# Interface variants of an antibody Fv against a pseudomallei-group DUF1488 domain-containing protein

Target sequence: MSVMKISFPQDPPPEYCARDLVVAFPALVDGEYVQCAITAEALEDHFGAASLKEDDLLTAFDLHRGKIEHAARRMLDEIGGKPVLLHSGFFRFLYE

Starting Fv: VH: QITLKESGPTLVKPTQTLTLTCTVSGFSLTDYGVHWIRQPPGKALEWLGVIWSDGSTDYNAAFMSRLTITKDNSKNQVVLTMNNMDPVDTATYYCARFSAETLGFAYWGQGTLVTVSS VL: DIQMTQSPSSLSASVGDRVTITCKASQDFDGYLAWYQQKPGKAPKLLIYDASKRHTGVPDRFSGSGYGTDFTFTISSLQPEDIATYFCQQTGSWHGTFGQGTKLEIK

The predicted pose of the binder on its target:
Amino acid sequence: MSVMKISFPQDPPPEYCARDLVVAFPALVDGEYVQCAITAEALEDHFGAASLKEDDLLTAFDLHRGKIEHAARRMLDEIGGKPVLLHSGFFRFLYE
Amino acid sequence: QITLKESGPTLVKPTQTLTLTCTVSGFSLTDYGVHWIRQPPGKALEWLGVIWSDGSTDYNAAFMSRLTITKDNSKNQVVLTMNNMDPVDTATYYCARFSAETLGFAYWGQGTLVTVSS
Amino acid sequence: DIQMTQSPSSLSASVGDRVTITCKASQDFDGYLAWYQQKPGKAPKLLIYDASKRHTGVPDRFSGSGYGTDFTFTISSLQPEDIATYFCQQTGSWHGTFGQGTKLEIK
Repeated sequence: MSVMKISFPQDPPPEYCARDLVVAFPALVDGEYVQCAITAEALEDHFGAASLKEDDLLTAFDLHRGKIEHAARRMLDEIGGKPVLLHSGFFRFLYE
Repeated sequence: QITLKESGPTLVKPTQTLTLTCTVSGFSLTDYGVHWIRQPPGKALEWLGVIWSDGSTDYNAAFMSRLTITKDNSKNQVVLTMNNMDPVDTATYYCARFSAETLGFAYWGQGTLVTVSS
Repeated sequence: DIQMTQSPSSLSASVGDRVTITCKASQDFDGYLAWYQQKPGKAPKLLIYDASKRHTGVPDRFSGSGYGTDFTFTISSLQPEDIATYFCQQTGSWHGTFGQGTKLEIK
């Protein structure tokens, strides 16, 4: 039985993308990079980012990385290893 | 300011060992891996290998028997060692950093031309 | 690995012209494709990532499009400083596959 192998490398580390207002982080899916991202709004709303400034968003990501990666893994499984965007509405349903 | 700079000899004789150093600034080698990429004159770029932030390495299979990448995190230095150089290894050698935002090489050193000849 | 084939291999155009370069992949992928500019004696410079997104500081005249196996890079109005070789790269793996390059010259 073949299962999609998903991991989240620590390198390259997550980076803020001002163009899209997200923190981007890669996954490896069967040995290939797939882009994952979480919105600045989601980090503020659900992960305690102190503001929408880059440093605060990256700090919130780092503090909650395990939960964010777990959510990304679930989405990668559901959509067949395609790029993932984790927005605030996604987490609202998970944690209610 | 993120920078990478290659240094080392520009002329190497066949069979000798090449050693190049990439000195980085503006980021920590404990956070980012550093890649080595070369470009033979007039030809396409060739990926050689990477040393990851945790110190593990991956190499292009074509070079793996004679290629070693090491680093010293405290000195901000990454070292490429390539044994048994041949004239076909004449190229410009670059170190570069991969970006999570772009999934591409957003930062490159200026490169150093290494000529392998008698 | 995915093979990237660029065309044309060289191109000659006048200042102000619209320039188009293509990159074709040997199999489908999710459009993780980068375009680089390389001037003689210089390192590559990232211009476009994710097929169509301009990197920070890249002028609006540079654009990219495409998906699957067929990707296009466009300079909307060629400037004298755009003389360079342009490369595509499939970026879905760490050891990304680079195209052979397209050399752009001014008439």

The site comprises target strand residues E15–C17, A24, L28 and E32–V34, and loop residues Q10–P13, R19, D20, P26, Q35 and P83. Heavy CDR1 and CDR2 meet the stretch from D11 to E15, heavy CDR3 spans P12, E15, Y33 and Q35, and the light chain reaches R19, D20, L28 and Y33–Q35.

Antibody residues are labelled heavy or light, and all others belong to the target. Numbering is sequential along each chain. Every design is built on, and compared with, the best one so far, called the template. All structures and outcomes are predicted, and none has been measured.

## 1. Heavy D31G + heavy R97Y

Heavy D31, in CDR1, grazes target Q10, D11 and P13, while heavy R97, in CDR3, forms a salt bridge with E15. The double swap underperforms the starting Fv in silico and yields no reliable pose. Losing the charge pair may contribute, but the two effects cannot be separated.

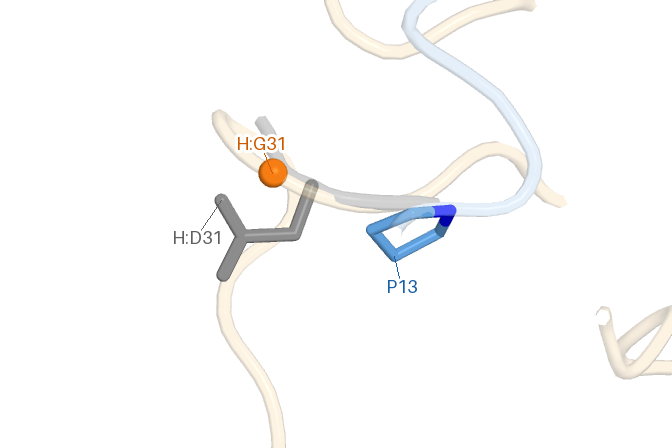
Heavy D31G beside target P13, with the old side chain in gray, the new in orange and the target in blue. Dashes in these pictures mark polar contacts in a single prediction; the text follows the consensus of the predictions, so the two can differ.

## 2. Light Y32W

Light Y32, in CDR1, rests against target V34, Q35 and P83 and hydrogen-bonds to the Q35 backbone. With tryptophan here, the Fv is predicted to bind worse. Its placement is uncertain, but the larger ring lacks the hydroxyl and may fit this surface poorly.

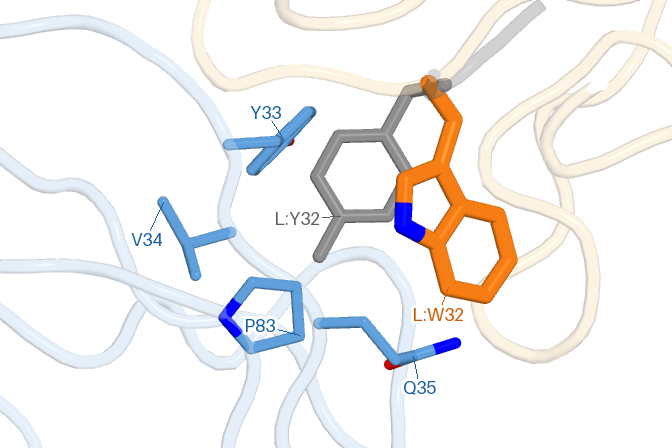
Light Y32W with target Y33, V34, Q35 and P83.

## 3. Heavy D31I

Heavy D31, at the fringe of target Q10, D11 and P13, now changes alone. The swap is expected to hurt. No dependable complex emerges, although a branched hydrophobe plausibly suits this largely polar edge less well than aspartate.

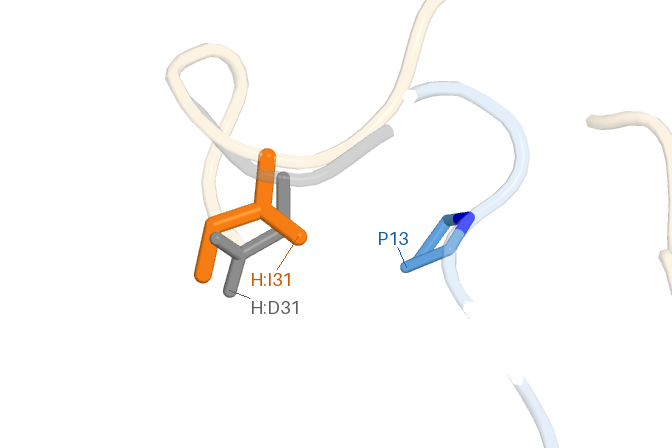
Heavy D31I near target P13.

## 4. Heavy F98I

Heavy F98, in CDR3, lies against the rings of target P12 and Y33. Isoleucine comes out behind in the prediction, without a well-defined binding mode. Because it is also nonpolar, the likelier problem is shape, perhaps its branching next to the backbone.

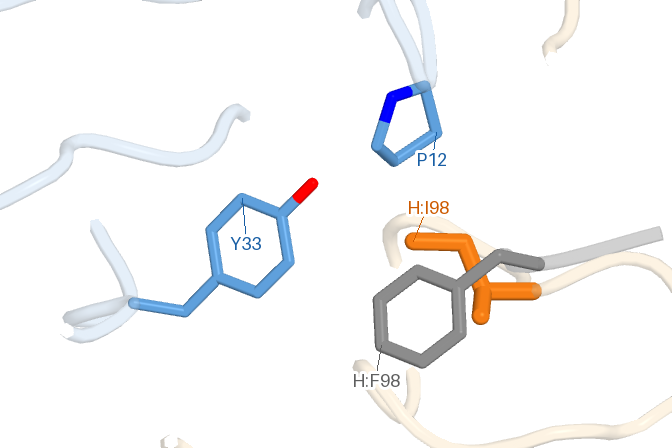
Heavy F98I with target P12 and Y33.

## 5. Heavy Y32F

Heavy Y32, in CDR1, contacts target P13 and hydrogen-bonds to E15. Removing its hydroxyl is computed to be unfavorable. The new contacts cannot be assigned, but phenylalanine cannot make that side-chain bond, which may matter in this template.

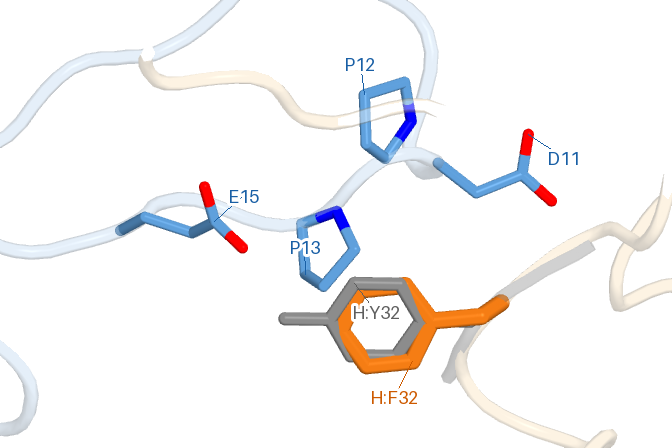
Heavy Y32F among target D11, P12, P13 and E15.

## 6. Heavy F98E

Glutamate replaces the heavy-chain phenyl ring that meets target P12 and Y33. This design is predicted to bind far worse and cannot be placed with confidence. Burying a charge against two rings would probably cost hydration while giving up nonpolar contact.

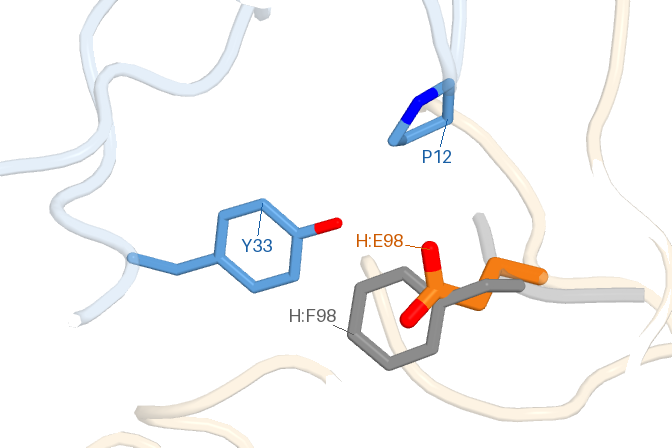
Heavy F98E, laid onto the template's pose, with target P12 and Y33.

## 7. Heavy E101V

Heavy E101, in CDR3, touches target C17 and makes backbone hydrogen bonds to E15 and Q35, with its carboxylate near that of E15. The valine design outperforms the starting Fv in silico and becomes the template.

Valine packs against E15 and C17 and keeps the backbone bond to Q35. Relief of charge repulsion is the likely benefit. It apparently outweighs several losses at E15: the backbone bond from this position, the heavy Y32 hydrogen bond, the heavy R97 salt bridge and packing by heavy A100.

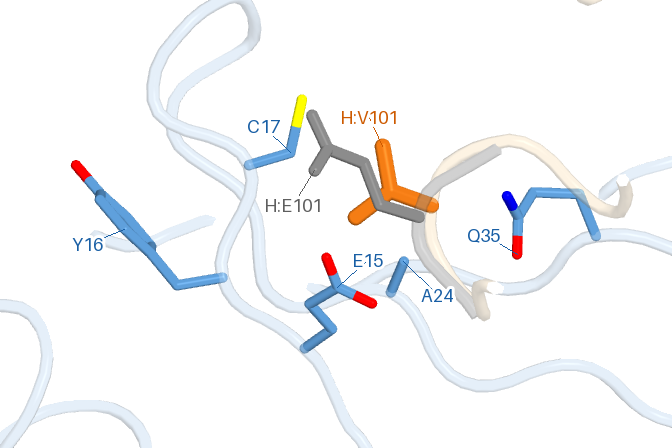
Heavy E101V with target E15, Y16, C17, A24 and Q35.

## 8. Heavy F98L

Heavy F98, the partner of target P12 and Y33, changes to leucine. The design comes out ahead in the prediction, and the swap is carried forward.

Leucine retains only the Y33 contact, but heavy Y32 now meets P12 and regains its hydrogen bond to E15, and the heavy R97 salt bridge returns. Smaller than phenylalanine and branched farther out than isoleucine, leucine may let its neighbors settle. The comparison with isoleucine is imperfect because the templates differ.

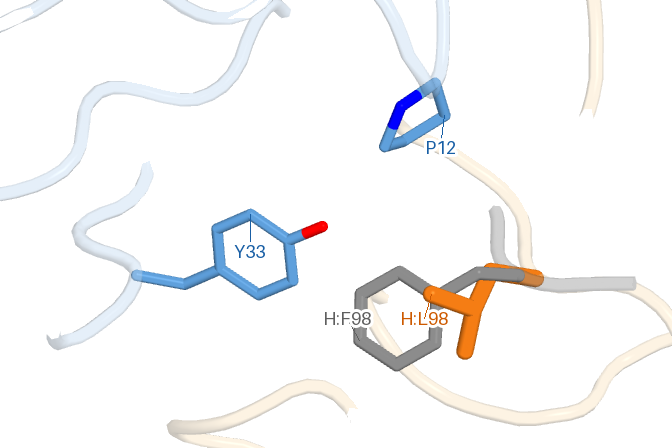
Heavy F98L beside target P12 and Y33.

## 9. Light G92S

Light G92, in CDR3, shares a backbone-to-backbone hydrogen bond with target Y33. Serine is expected to help greatly and joins the template. The bond persists, and heavy A100 and heavy L103 both gain contact with P26. Serine adds no target contact of its own, so it may act indirectly by restraining a flexible loop.

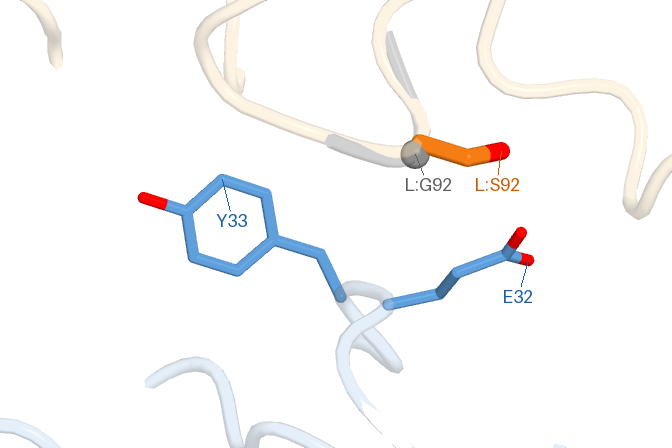
Light G92S with target E32 and Y33.

## 10. Light D30Q

Light D30, in CDR1, only brushes target K82. Predicted binding is essentially unchanged with glutamine, so the template keeps aspartate. The new residue lies against E32 and forms a backbone hydrogen bond to it, illustrating that added contacts need not improve a design.

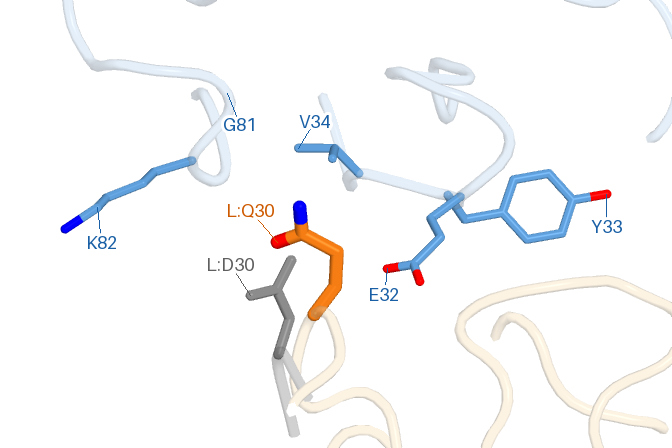
Light D30Q near target E32, Y33, V34, G81 and K82.

## 11. Light T91I

Light T91, in CDR3, makes marginal contact with target Y33. The swap is computed to be strongly unfavorable. Isoleucine finds no stable target partner, and heavy A100 and heavy L103 both lose P26. Threonine may therefore support the arrangement of neighboring loops in a way that a larger, nonpolar residue cannot.

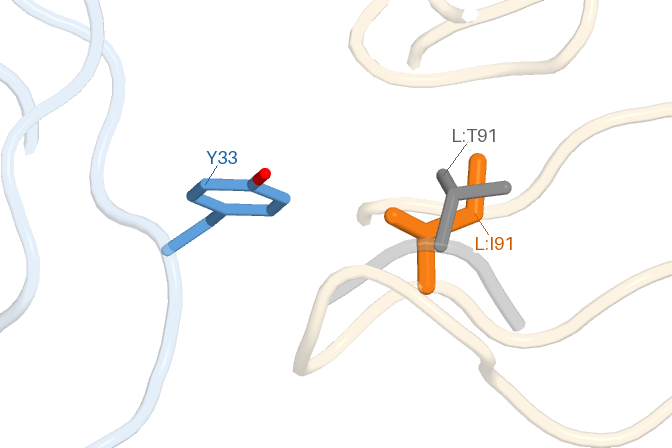
Light T91I beside target Y33.

## 12. Light Y49L + light S92N

Light Y49, a framework residue, skims target C17 and R19, while light S92 holds the backbone bond to Y33. The pair comes out far behind in the prediction. With no trustworthy pose and neither swap tested alone, the cause remains open.

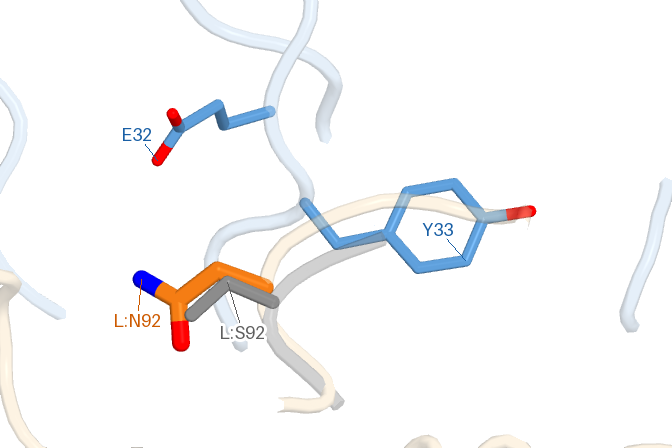
Light S92N with target E32 and Y33.

## 13. Heavy D31S

Serine replaces heavy D31 at the margin of target Q10, D11 and P13. The design is about level with the template in silico and is not retained. The same faint contacts remain, and light D30 now sits near the like-charged target E32. Alongside the isoleucine result, this suggests that a small polar residue suffices here, charged or not.

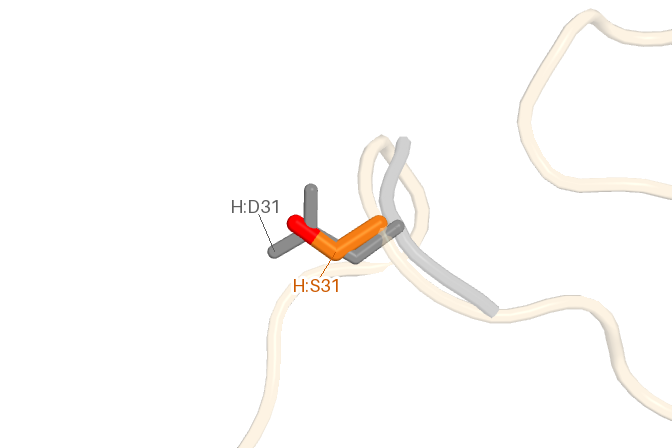
Heavy D31S, with no target residue close enough to be drawn.

## 14. Light K53E

Light K53, in CDR2, forms a salt bridge with target D20 and leans on R19 despite their shared positive charge. Charge reversal is expected to hurt severely. Glutamate pairs with R19 instead, while the D20 bridge and the contact between heavy A100 and P26 disappear. Lysine's combination of packing and pairing seems worth more than the replacement bridge.

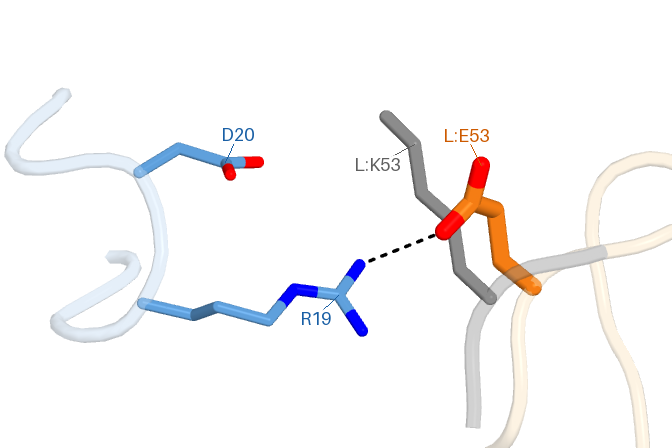
Light K53E with target R19 and D20.

## 15. Light D30G + light S92K

Light D30 has only a glancing contact with target K82, and light S92 bonds through its backbone to Y33. The combination is predicted to bind better and becomes the template.

Lysine keeps that bond, adds another to the Y33 backbone and lies along E32, whereas glycine makes no lasting contact. Heavy L98 gains P12, while heavy Y32 and heavy R97 let go of E15. A more positive surface may suit the acidic E32, although no salt bridge appears there and neither swap can be credited alone.

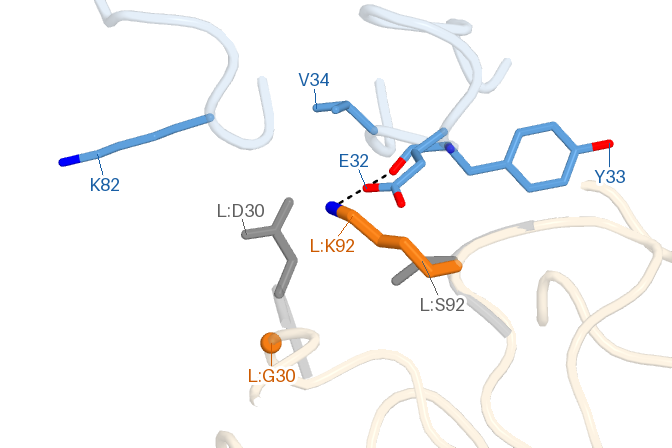
Light D30G + light S92K with target E32, Y33, V34 and K82.

## The resulting Fv and the target's preferences

Final sequence: VH: QITLKESGPTLVKPTQTLTLTCTVSGFSLTDYGVHWIRQPPGKALEWLGVIWSDGSTDYNAAFMSRLTITKDNSKNQVVLTMNNMDPVDTATYYCARLSAVTLGFAYWGQGTLVTVSS VL: DIQMTQSPSSLSASVGDRVTITCKASQDFGGYLAWYQQKPGKAPKLLIYDASKRHTGVPDRFSGSGYGTDFTFTISSLQPEDIATYFCQQTKSWHGTFGQGTKLEIK

Design 15 is the best overall, carrying heavy F98L + heavy E101V + light D30G + light G92K relative to the start. It is predicted to bind far better than the starting Fv, with a confidently modelled interface.

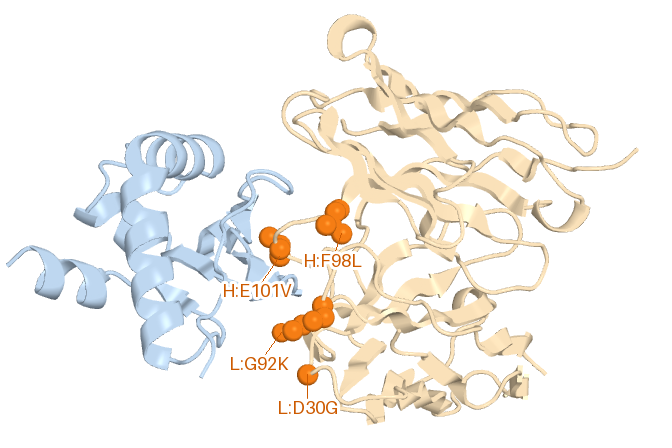
The final complex, with the target in pale blue, the Fv in pale orange and side chains that differ from the start as orange spheres.

The predictions favor a compact, largely nonpolar heavy CDR3. Leucine at heavy 98 covers target P12 and Y33, uncharged valine at heavy 101 meets E15 and C17, and heavy A100 and heavy L103 reach P26. On the light chain, they favor tyrosine at 32 for the target Q35 backbone, lysine at 53 for target D20, and threonine at 91. Light 92 pairs with the Y33 backbone and fares better as serine than glycine, and better still as lysine together with light G30.

Other modelled anchors remain untested: heavy G33, W52 and S53 around target D11, heavy S99 at target E15, and light W94 on target L28 and Y33.

The predictions disfavor glutamate at heavy 98, heavy 101 or light 53, isoleucine at heavy 31, heavy 98 or light 91, tryptophan at light 32, and removal of the heavy Y32 hydroxyl.